What an Antibody Needs to Hold Enterocin A Immunity

What do you do with an acid that several of your side chains all reach for? That is the puzzle at the heart of this site: one aspartate on a helix of the target, Enterocin A Immunity from an unclassified Lachnospiraceae bacterium, in a sequence that may be one domain of the protein. The binder is an antibody Fv with a heavy and a light chain. All structures and outcomes here are computed estimates, and only experiments could confirm them.

Target sequence: MNKFKKDTLLPILYDLALDETTQEDERKIIIDAKNRLETGEDFLTTVSKLKGGLMIVSADHILTENVLKLYSELLRQYPKRDIFGLPGGFIV

Starting design, heavy and light chains: VH: EVQLQQSGAELVRPGALVKLSCKASGFSITDQSMHWVKQRPEQGLELIGWIDPKKGTTIYDPKFQDKASITADTSSNTAYLQLSSLTSEDTAVYYCARLIGPRNNYWGQGTTLTVSS VL: DIKMTQSPSSMSASLGESVTITCKASRDIDDYLSWYQQKPWKSPKTLIYYTEYLIDGVPSRFSGSGSGQDYSLTISSLESDDTATYYCLQYDDDNGTFGSGTKLELK

A model of the two together, with the target as the first chain:
């Protein structure tokens, strides 16, 4: 329920990157976000990039269940993101 | 194998109407957005518009709002581009494509439309 | 309405060189930019999505970078097969905008 911080988001990204069910295109986005947080890049910028990448993947195919849970929570916590013109992107 | 197969070349007169087709195989068009792209001879690429067949949403570049009609038939797994009131400016190759996404983006082979009086 | 300024419009380069093609958007497009290659007489194909991610099967000598309004495609170790026209596409709005293209010829 609390907003993500580096110390709460990073373990989730690590677990998803290692999860064998994570699809390769999802894993690329997740590993990039993990690496950005580990190197001290701005947290909100990293969250924005992670969200955008997962949105593009979701427009292409259904996200895996655990990646979808992360994506859904990111959308809930950061709801004023600009509308992206890929309307096929969300699969429950 | 994923493939987008477009209809054959068209030679039409000014003022006519034409309907171009793009049949998908190896995936369902309800799973993907489909884009249409225009390329005039020796010119660049222009986005015409796109459809989300699952939601039934269609978006057009303002330049094509009164020229183009994009539809899809999910039972035949085929997307369509209809062009009306044809002029010489409509002479081009028309592509259907999946433009955005991480997996191998697919482009049709293109359909040549020639508008000649 | 987002304008895309792609440069150069054409260029020649030698085998083994590196080249960089740029696209500038009229506003921040938040990394929503992809790169396409069109070889003579062929349909285009996608090289890179979301600024930097390579499509599977694209050689790693292609790379994308940028942020905000400024984006680049770099092709290192040029091969004769790289003779093509390259386009960027921004999609930070409902319809997207292609750049005008860069024609690359090998000497």
């Amino acid at each position: 329920m609390n907003k993500f911080k580096k110390d709460t988001l990073l373990p989730i990204l690590y677990d998803l990157a290692l999860d064998e069910t994570t699809q390769e295109d999802e894993r690329k986005i997740i590993i990039d976000a993990k690496n950005r947080l580990e190197t001290g890049e701005d947290f909100l910028t990293t969250v924005s990039k992670l969200k955008g990448g997962l949105m593009i993947v979701s427009a292409d195919h259904i996200l895996t269940e655990n990646v979808l849970k992360l994506y859904s929570e990111l959308l809930r916590q950061y709801p004023k993101r600009d509308i992206f013109g890929l309307p096929g992107g969300f699969i429950v | 194998e994923v493939q987008l197969q477009q209809s054959g070349a068209e030679l039409v007169r000014p003022g006519a109407l034409v309907k171009l087709s793009c049949k998908a195989s190896g995936f369902s068009i309800t799973d993907q957005s489909m884009h249409w792209v225009k390329q005039r001879p020796e010119q660049g690429l222009e986005l015409i518009g796109w459809i989300d067949p699952k939601k039934g949403t269609t978006i057009y570049d303002p330049k094509f709002q009164d020229k183009a009609s994009i539809t899809a038939d999910t039972s035949s797994n085929t997307a369509y581009l209809q062009l009306s009131s044809l002029t010489s400016e409509d002479t081009a190759v028309y592509y259907c494509a999946r433009l955005i996404g991480p997996r191998n983006n697919y482009w049709g082979q293109g359909t040549t439309l020639t508008v000649s009086s | 309405d987002i304008k895309m300024t792609q440069s150069p419009s054409s260029m020649s380069a030698s085998l083994g060189e590196s080249v960089t093609i740029t696209c500038k958007a009229s506003r921040d497009i938040d990394d929503y930019l992809s790169w396409y290659q069109q070889k003579p007489w062929k349909s285009p194909k996608t090289l890179i999505y979301y600024t930097e991610y390579l499509i599977d099967g694209v050689p790693s000598r292609f790379s994308g970078s940028g942020s905000g309004q400024d984006y680049s495609l770099t092709i290192s170790s040029l091969e004769s097969d790289d003779t093509a026209t390259y386009y960027c596409l921004q999609y930070d709005d409902d319809n997207g905008t292609f750049g005008s293209g860069t024609k690359l010829e090998l000497k």

Numbering simply runs along each chain as shown. The aspartate is target Asp60. In the starting design, heavy Gln32, Arg98, Pro102 and Arg103 all contact it. The light chain works mainly around target Lys49 and Ile56, with tyrosines and acids. Each mutant below is compared with the current lead, which at first is this starting design.

What happens when light D30F puts an aromatic ring in CDR-L1? Prediction: the modelled interaction gets much weaker, and the starting design stays the lead. Asp30 only grazes target Ser48, and the model finds no reliable placement for Phe30. A bulky, greasy ring may suit this polar edge poorly, though so slight a contact doesn't explain so large a loss.

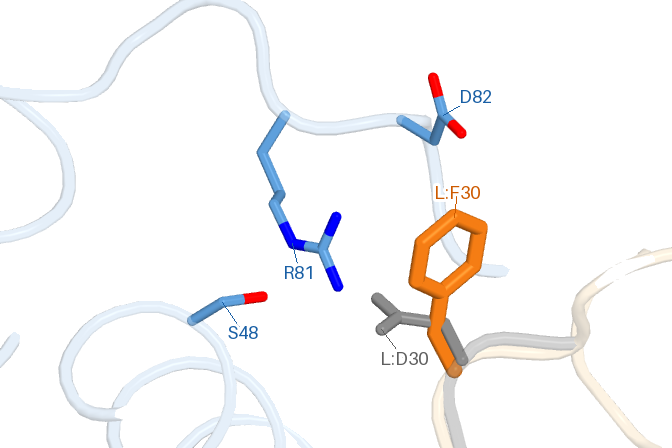
Close-up of light D30F, with the old side chain gray, the new one orange, and target Ser48, Arg81 and Asp82 blue. These views use one predicted model apiece and draw its polar contacts as dashes; only those that persist from model to model count as bonds in the text.

Now CDR-H3: what does heavy N104L do? Prediction: binding is improved, and this mutant becomes the current lead. Asn104 has no steady target contact, whereas Leu104 lies against target Asp60 and hydrogen-bonds it through its backbone. Nearby, heavy Arg98 gains a hydrogen bond to the backbone of target Ala59, and heavy Pro102 reaches Ile56. Leucine's greasy bulk probably helps to settle the loop.

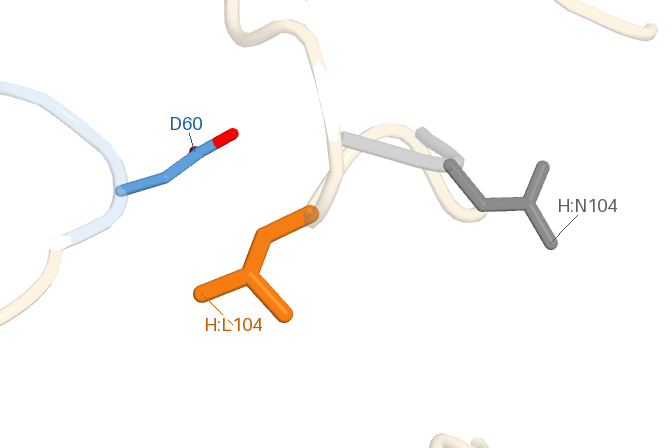
Close-up of heavy N104L beside target Asp60.

Can the light chain take Y49R + L89G, one mutation in the framework and one in CDR-L3? Prediction: the pair is strongly disfavored by the calculation, so the lead is unchanged. Tyr49 rests on target Ile56 and Leu89 on Phe84, but neither replacement gets a trustworthy position. Charge and lost bulk both look ill-suited to greasy neighbors, though the two effects can't be separated.

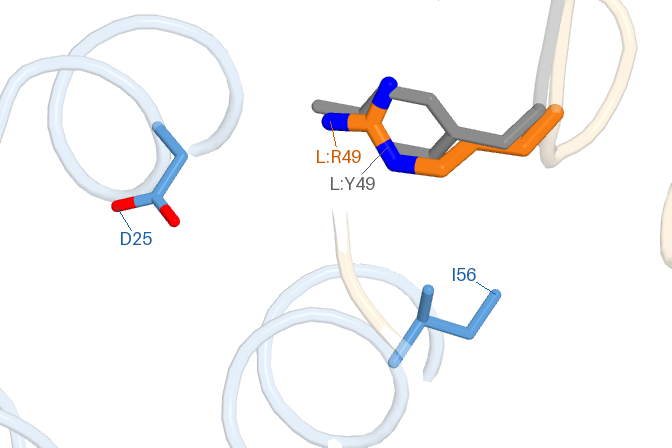
Close-up of light Y49R, with target Asp25 and Ile56.

Does heavy W50I in CDR-H2, one hydrophobic residue for another, make a difference? Prediction: the mutation is expected to reduce affinity, and the lead stays. Trp50 covers target Phe84 and Gly85; Ile50 touches Phe90 instead. Heavy Gln32 gains a hydrogen bond to the backbone of Ala59, but heavy Arg98 loses both its bond there and its salt bridge with Asp60. The likely reason is that isoleucine lacks tryptophan's broad aromatic surface.

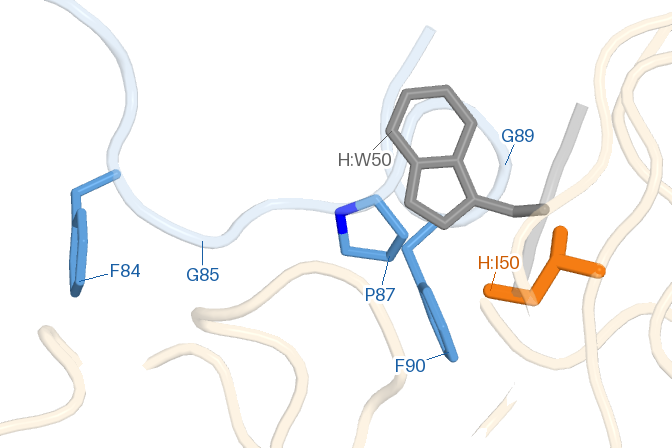
Close-up of heavy W50I, with target Phe84, Gly85, Pro87, Gly89 and Phe90.

What about heavy K55R + heavy L104N + light N95T? Prediction: the modelled interaction gets weaker, and the lead is retained. Lys55 has a salt bridge with target Asp82, while Arg55 merely brushes Pro87. Asn104 still contacts Asp60, even adding a side-chain hydrogen bond to its backbone, and position 95 stays marginal beside Phe84. Heavy Arg98 loses Ala59, though light Asp92 gains a salt bridge with Arg81. Losing Leu104 is a plausible cost, since N104L helped on its own, but the shares of the three remain unknown.

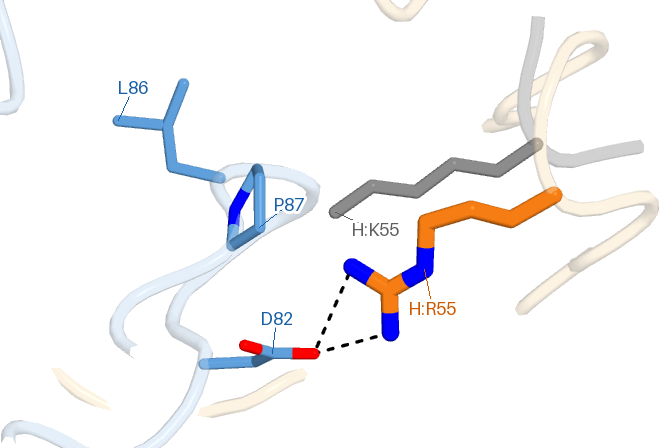
Close-up of heavy K55R, with target Asp82, Leu86 and Pro87.

Is the charge at light position 31 needed, or will D31V do? Prediction: binding is reduced, so the lead stands. Asp31 forms a salt bridge with target Lys49; Val31 only leans on Ser48 and Lys49. The pose shifts, and heavy Arg98 loses its contacts with Ala59 and Asp60, while light Tyr53 picks up Lys49 and Gly53. The simplest inference is that valine can't answer the lysine's charge.

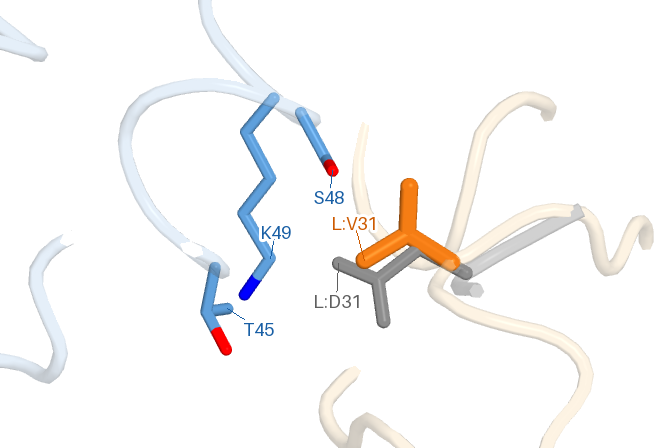
Close-up of light D31V, with target Thr45, Ser48 and Lys49.

Two aromatics sit at position 50, one per chain. What do heavy W50Y + light Y50N do? Prediction: together they are expected to reduce affinity sharply, and the lead doesn't change. Heavy Trp50 covers target Phe84 and Gly85; light Tyr50 spans Lys49, Gly52, Gly53 and Ile56. Neither new side chain is placed with confidence. Lost aromatic surface is a fair suspicion, but the blame can't be divided.

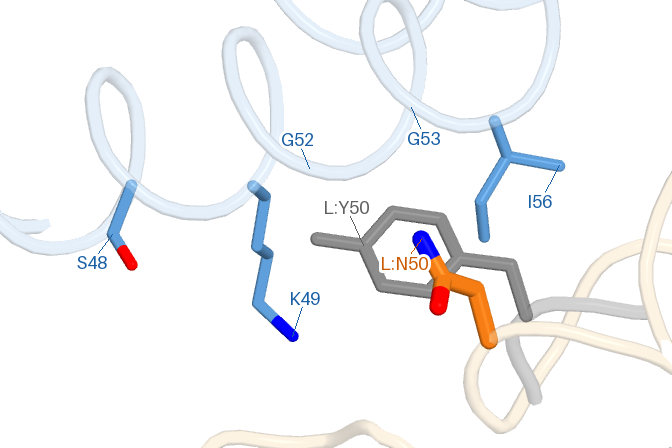
Close-up of light Y50N, with target Ser48, Lys49, Gly52, Gly53 and Ile56.

How does the complex respond to heavy Q32H + light D94L? Prediction: the pair is favored by the calculation and becomes the current lead. His32 keeps the side-chain hydrogen bond to the backbone of target Asp60 and also lies against that residue. Asp94 just skims Asp82 and Phe84, while Leu94 settles on Gly85. Removing an acid near Asp82 may help, although heavy Arg98 and Pro102 lose their contacts with Ala59 and Ile56.

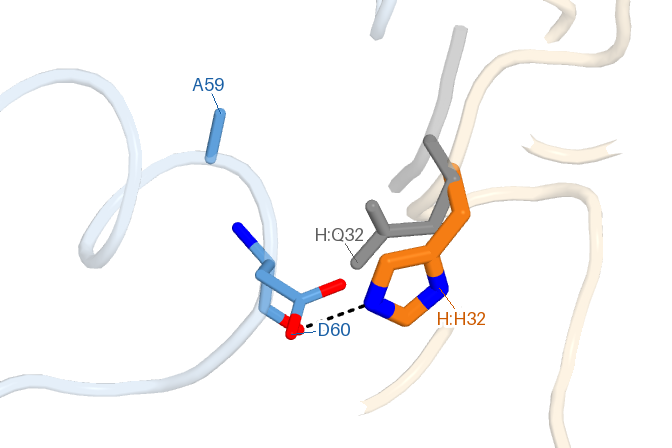
Close-up of heavy Q32H, with target Ala59 and Asp60.

Would you try heavy S33N + light Y91I + light D93T? Prediction: this mutant is predicted to stabilize the complex, and it takes over as the current lead. Asn33 trades a contact with target Gly88 for light touches on Phe84 and Gly85. Ile91 gives up Ile56, Leu86 and Pro87 for Phe84, and Thr93 gains a backbone-to-backbone hydrogen bond with Phe84. Heavy Arg98 regains Ala59. A greasy isoleucine suits Phe84, but no single mutation can claim the gain.

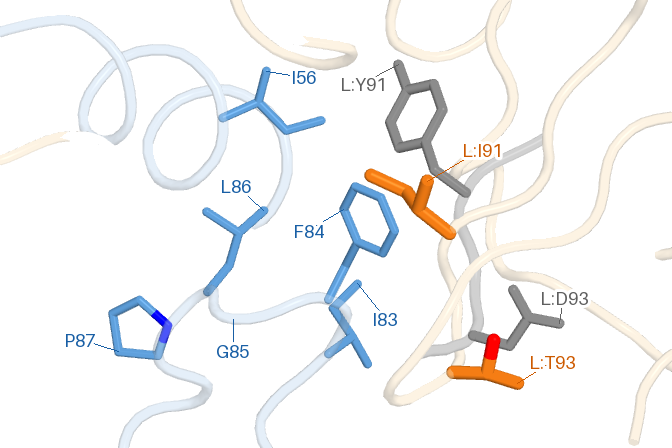
Close-up of light Y91I and D93T, with target Ile56, Ile83, Phe84, Gly85, Leu86 and Pro87.

What if light T51L + I91R brings a charge into CDR-L3? Prediction: binding is greatly reduced, leaving the lead in place. Position 51 stays at the fringe of target Lys49. Ile91 rests on Phe84, but Arg91 only skims Ile83 and Gly85, and heavy His35, Leu47 and Trp50 all lose Phe84. A charged side chain probably fits this greasy cluster badly, though T51L isn't ruled out as a contributor.

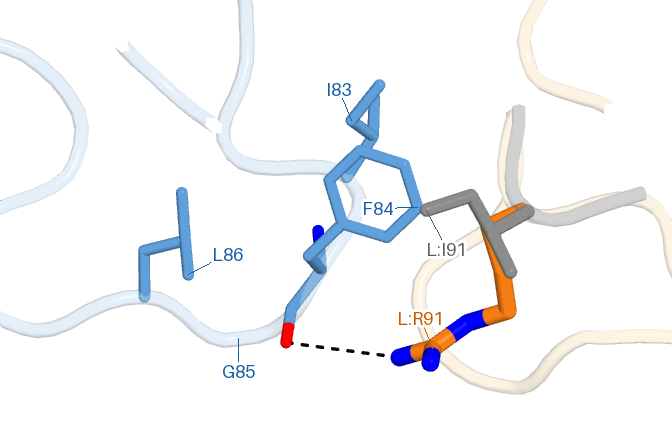
Close-up of light I91R, with target Ile83, Phe84, Gly85 and Leu86.

Can heavy H35V in CDR-H1 stand in for the histidine? Prediction: the complex is strongly destabilized in the model, and the lead remains. His35 sits against target Phe84, while Val35 has no steady contact. The pose shifts: heavy Leu47 also leaves Phe84 and His32 loses its contacts, although Arg103 gains a salt bridge with Asp60. Valine is smaller and not aromatic, which may leave Phe84 poorly covered.

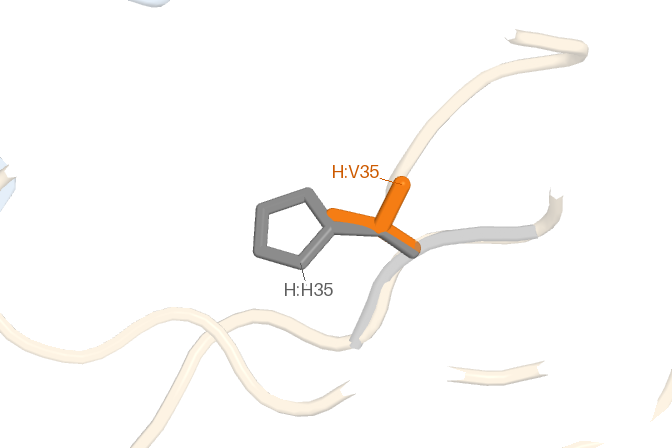
Close-up of heavy H35V, where no target residue is close enough to be drawn.

Suppose light D31K + Y50L reverses a charge and removes a ring. What then? Prediction: binding is essentially unchanged, so the lead is kept. Lys31 now sits near target Lys49, like beside like. Leu50 still covers Lys49, Gly52 and Ile56, with a backbone hydrogen bond to Lys49, but it loses Gly53. Light Asp56 drops its salt bridge with Lys28, while Asp30 gains a hydrogen bond to Ser48. These contacts don't clearly explain the tie.

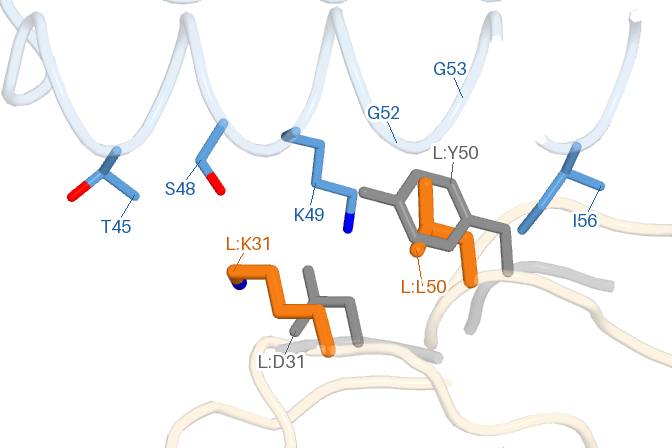
Close-up of light D31K and Y50L, with target Thr45, Ser48, Lys49, Gly52, Gly53 and Ile56.

What becomes of the site with heavy R103S + light I91F + light L94D? Prediction: the modelled interaction gets far weaker, and the lead holds. Arg103 hydrogen-bonds target Gln23 and His61, forms a salt bridge with Asp25 and also contacts Asp60; Ser103 keeps only a hydrogen bond to Asp60. Phe91 moves from Phe84 to Ile56, and Asp94 only grazes Phe84. Short, neutral serine can't replace arginine's charge, a likely but unisolated cause.

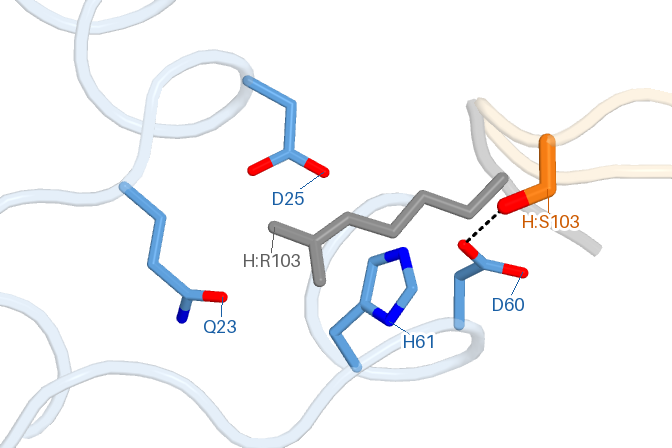
Close-up of heavy R103S, with target Gln23, Asp25, Asp60 and His61.

And heavy P102I + light D31S? Prediction: the combination is heavily disfavored by the calculation, and the lead is unaltered. Pro102 touches target Asp25, Val57 and Asp60; Ile102 loses Val57 but gains a backbone hydrogen bond to Asp60. Ser31 replaces the salt bridge to Lys49 with a hydrogen bond. Heavy Arg103 loses Gln23 and its backbone bond to Asp60. Serine's missing charge may matter, but the contacts don't account for the size of the drop.

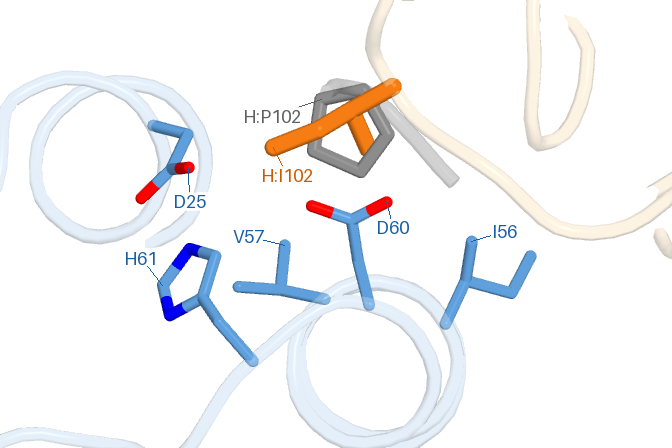
Close-up of heavy P102I, with target Asp25, Ile56, Val57, Asp60 and His61.

Would light T93L, a greasier residue, serve CDR-L3 better? Prediction: the mutation is expected to reduce affinity severely, so the lead stays. Thr93 shares a backbone-to-backbone hydrogen bond with target Phe84; Leu93 has no steady contact. Heavy His35, Leu47 and Trp50 lose Phe84 too. Leucine's extra bulk may disturb the loop.

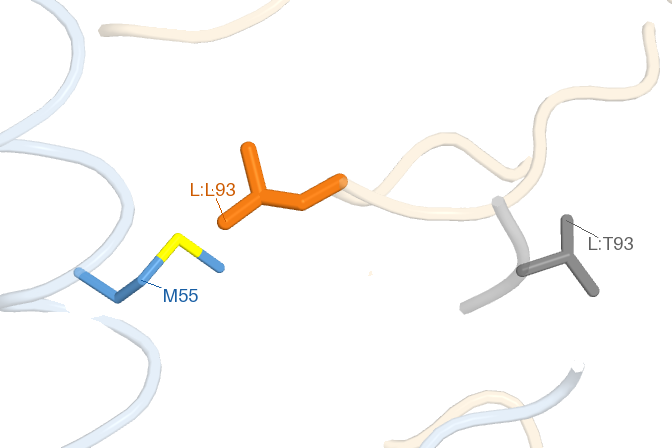
Close-up of light T93L, with target Met55.

Finally, what do heavy L104N + light D31T + light Y53D do together? Prediction: the trio is predicted to destabilize the complex strongly, and the lead is not replaced. Leu104 contacts target Asp60, Asp31 pairs with Lys49, and Tyr53 covers Lys28 and Ile29 while hydrogen-bonding Asp32. None of the replacements is placed reliably. An acid at 53 would plausibly be repelled by Asp32, but the three effects remain tangled.

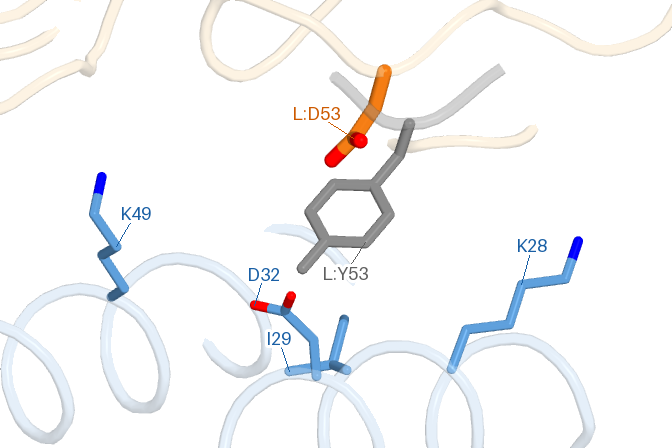
Close-up of light Y53D, with target Lys28, Ile29, Asp32 and Lys49.

The overall best is therefore the mutant that added heavy S33N + light Y91I + light D93T to the earlier gains. It is predicted to bind far better than the starting design.

Final design, heavy and light chains: VH: EVQLQQSGAELVRPGALVKLSCKASGFSITDHNMHWVKQRPEQGLELIGWIDPKKGTTIYDPKFQDKASITADTSSNTAYLQLSSLTSEDTAVYYCARLIGPRLNYWGQGTTLTVSS VL: DIKMTQSPSSMSASLGESVTITCKASRDIDDYLSWYQQKPWKSPKTLIYYTEYLIDGVPSRFSGSGSGQDYSLTISSLESDDTATYYCLQIDTLNGTFGSGTKLELK

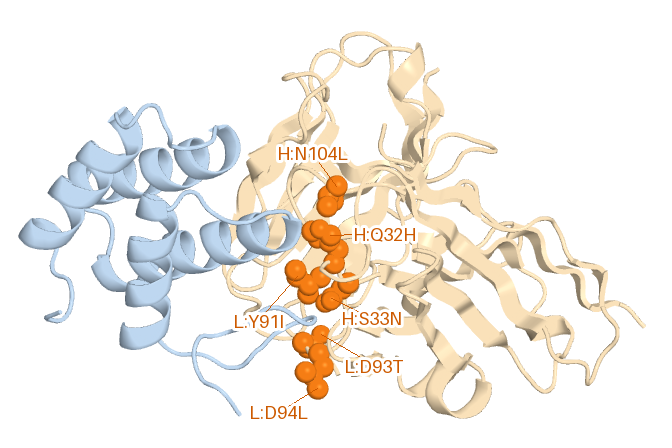
The whole final complex, with the target pale blue, the binder pale orange, and the side chains that differ from the start as orange spheres.

So what does this target want from a binder? The predictions favor a greasy, largely aromatic enclosure for target Phe84. Heavy Trp50 and His35 have the clearest support, since W50I and H35V each hurt alone; heavy Leu47 and light Ile91 join them. Light position 93 favors threonine over leucine, while the benefit of replacing its original aspartate was seen only in company. Around Asp60, leucine at heavy 104 is supported by its own trial, and histidine at heavy 32 arrived in a winning pair. Arginine at heavy 103 suits the acids Asp25 and Asp60, although its loss was tested only alongside others. On the light chain, an acid at 31 matches Lys49 and beats valine, yet the tie with D31K + Y50L warns against calling it essential. That same tie suggests that leucine may serve at light 50. Tyrosines at light 49 and 53 look useful but were never tested alone. What to avoid? Phenylalanine at light 30, smaller replacements at heavy 35 and 50, and, more tentatively, a charge at light 91 beside Phe84.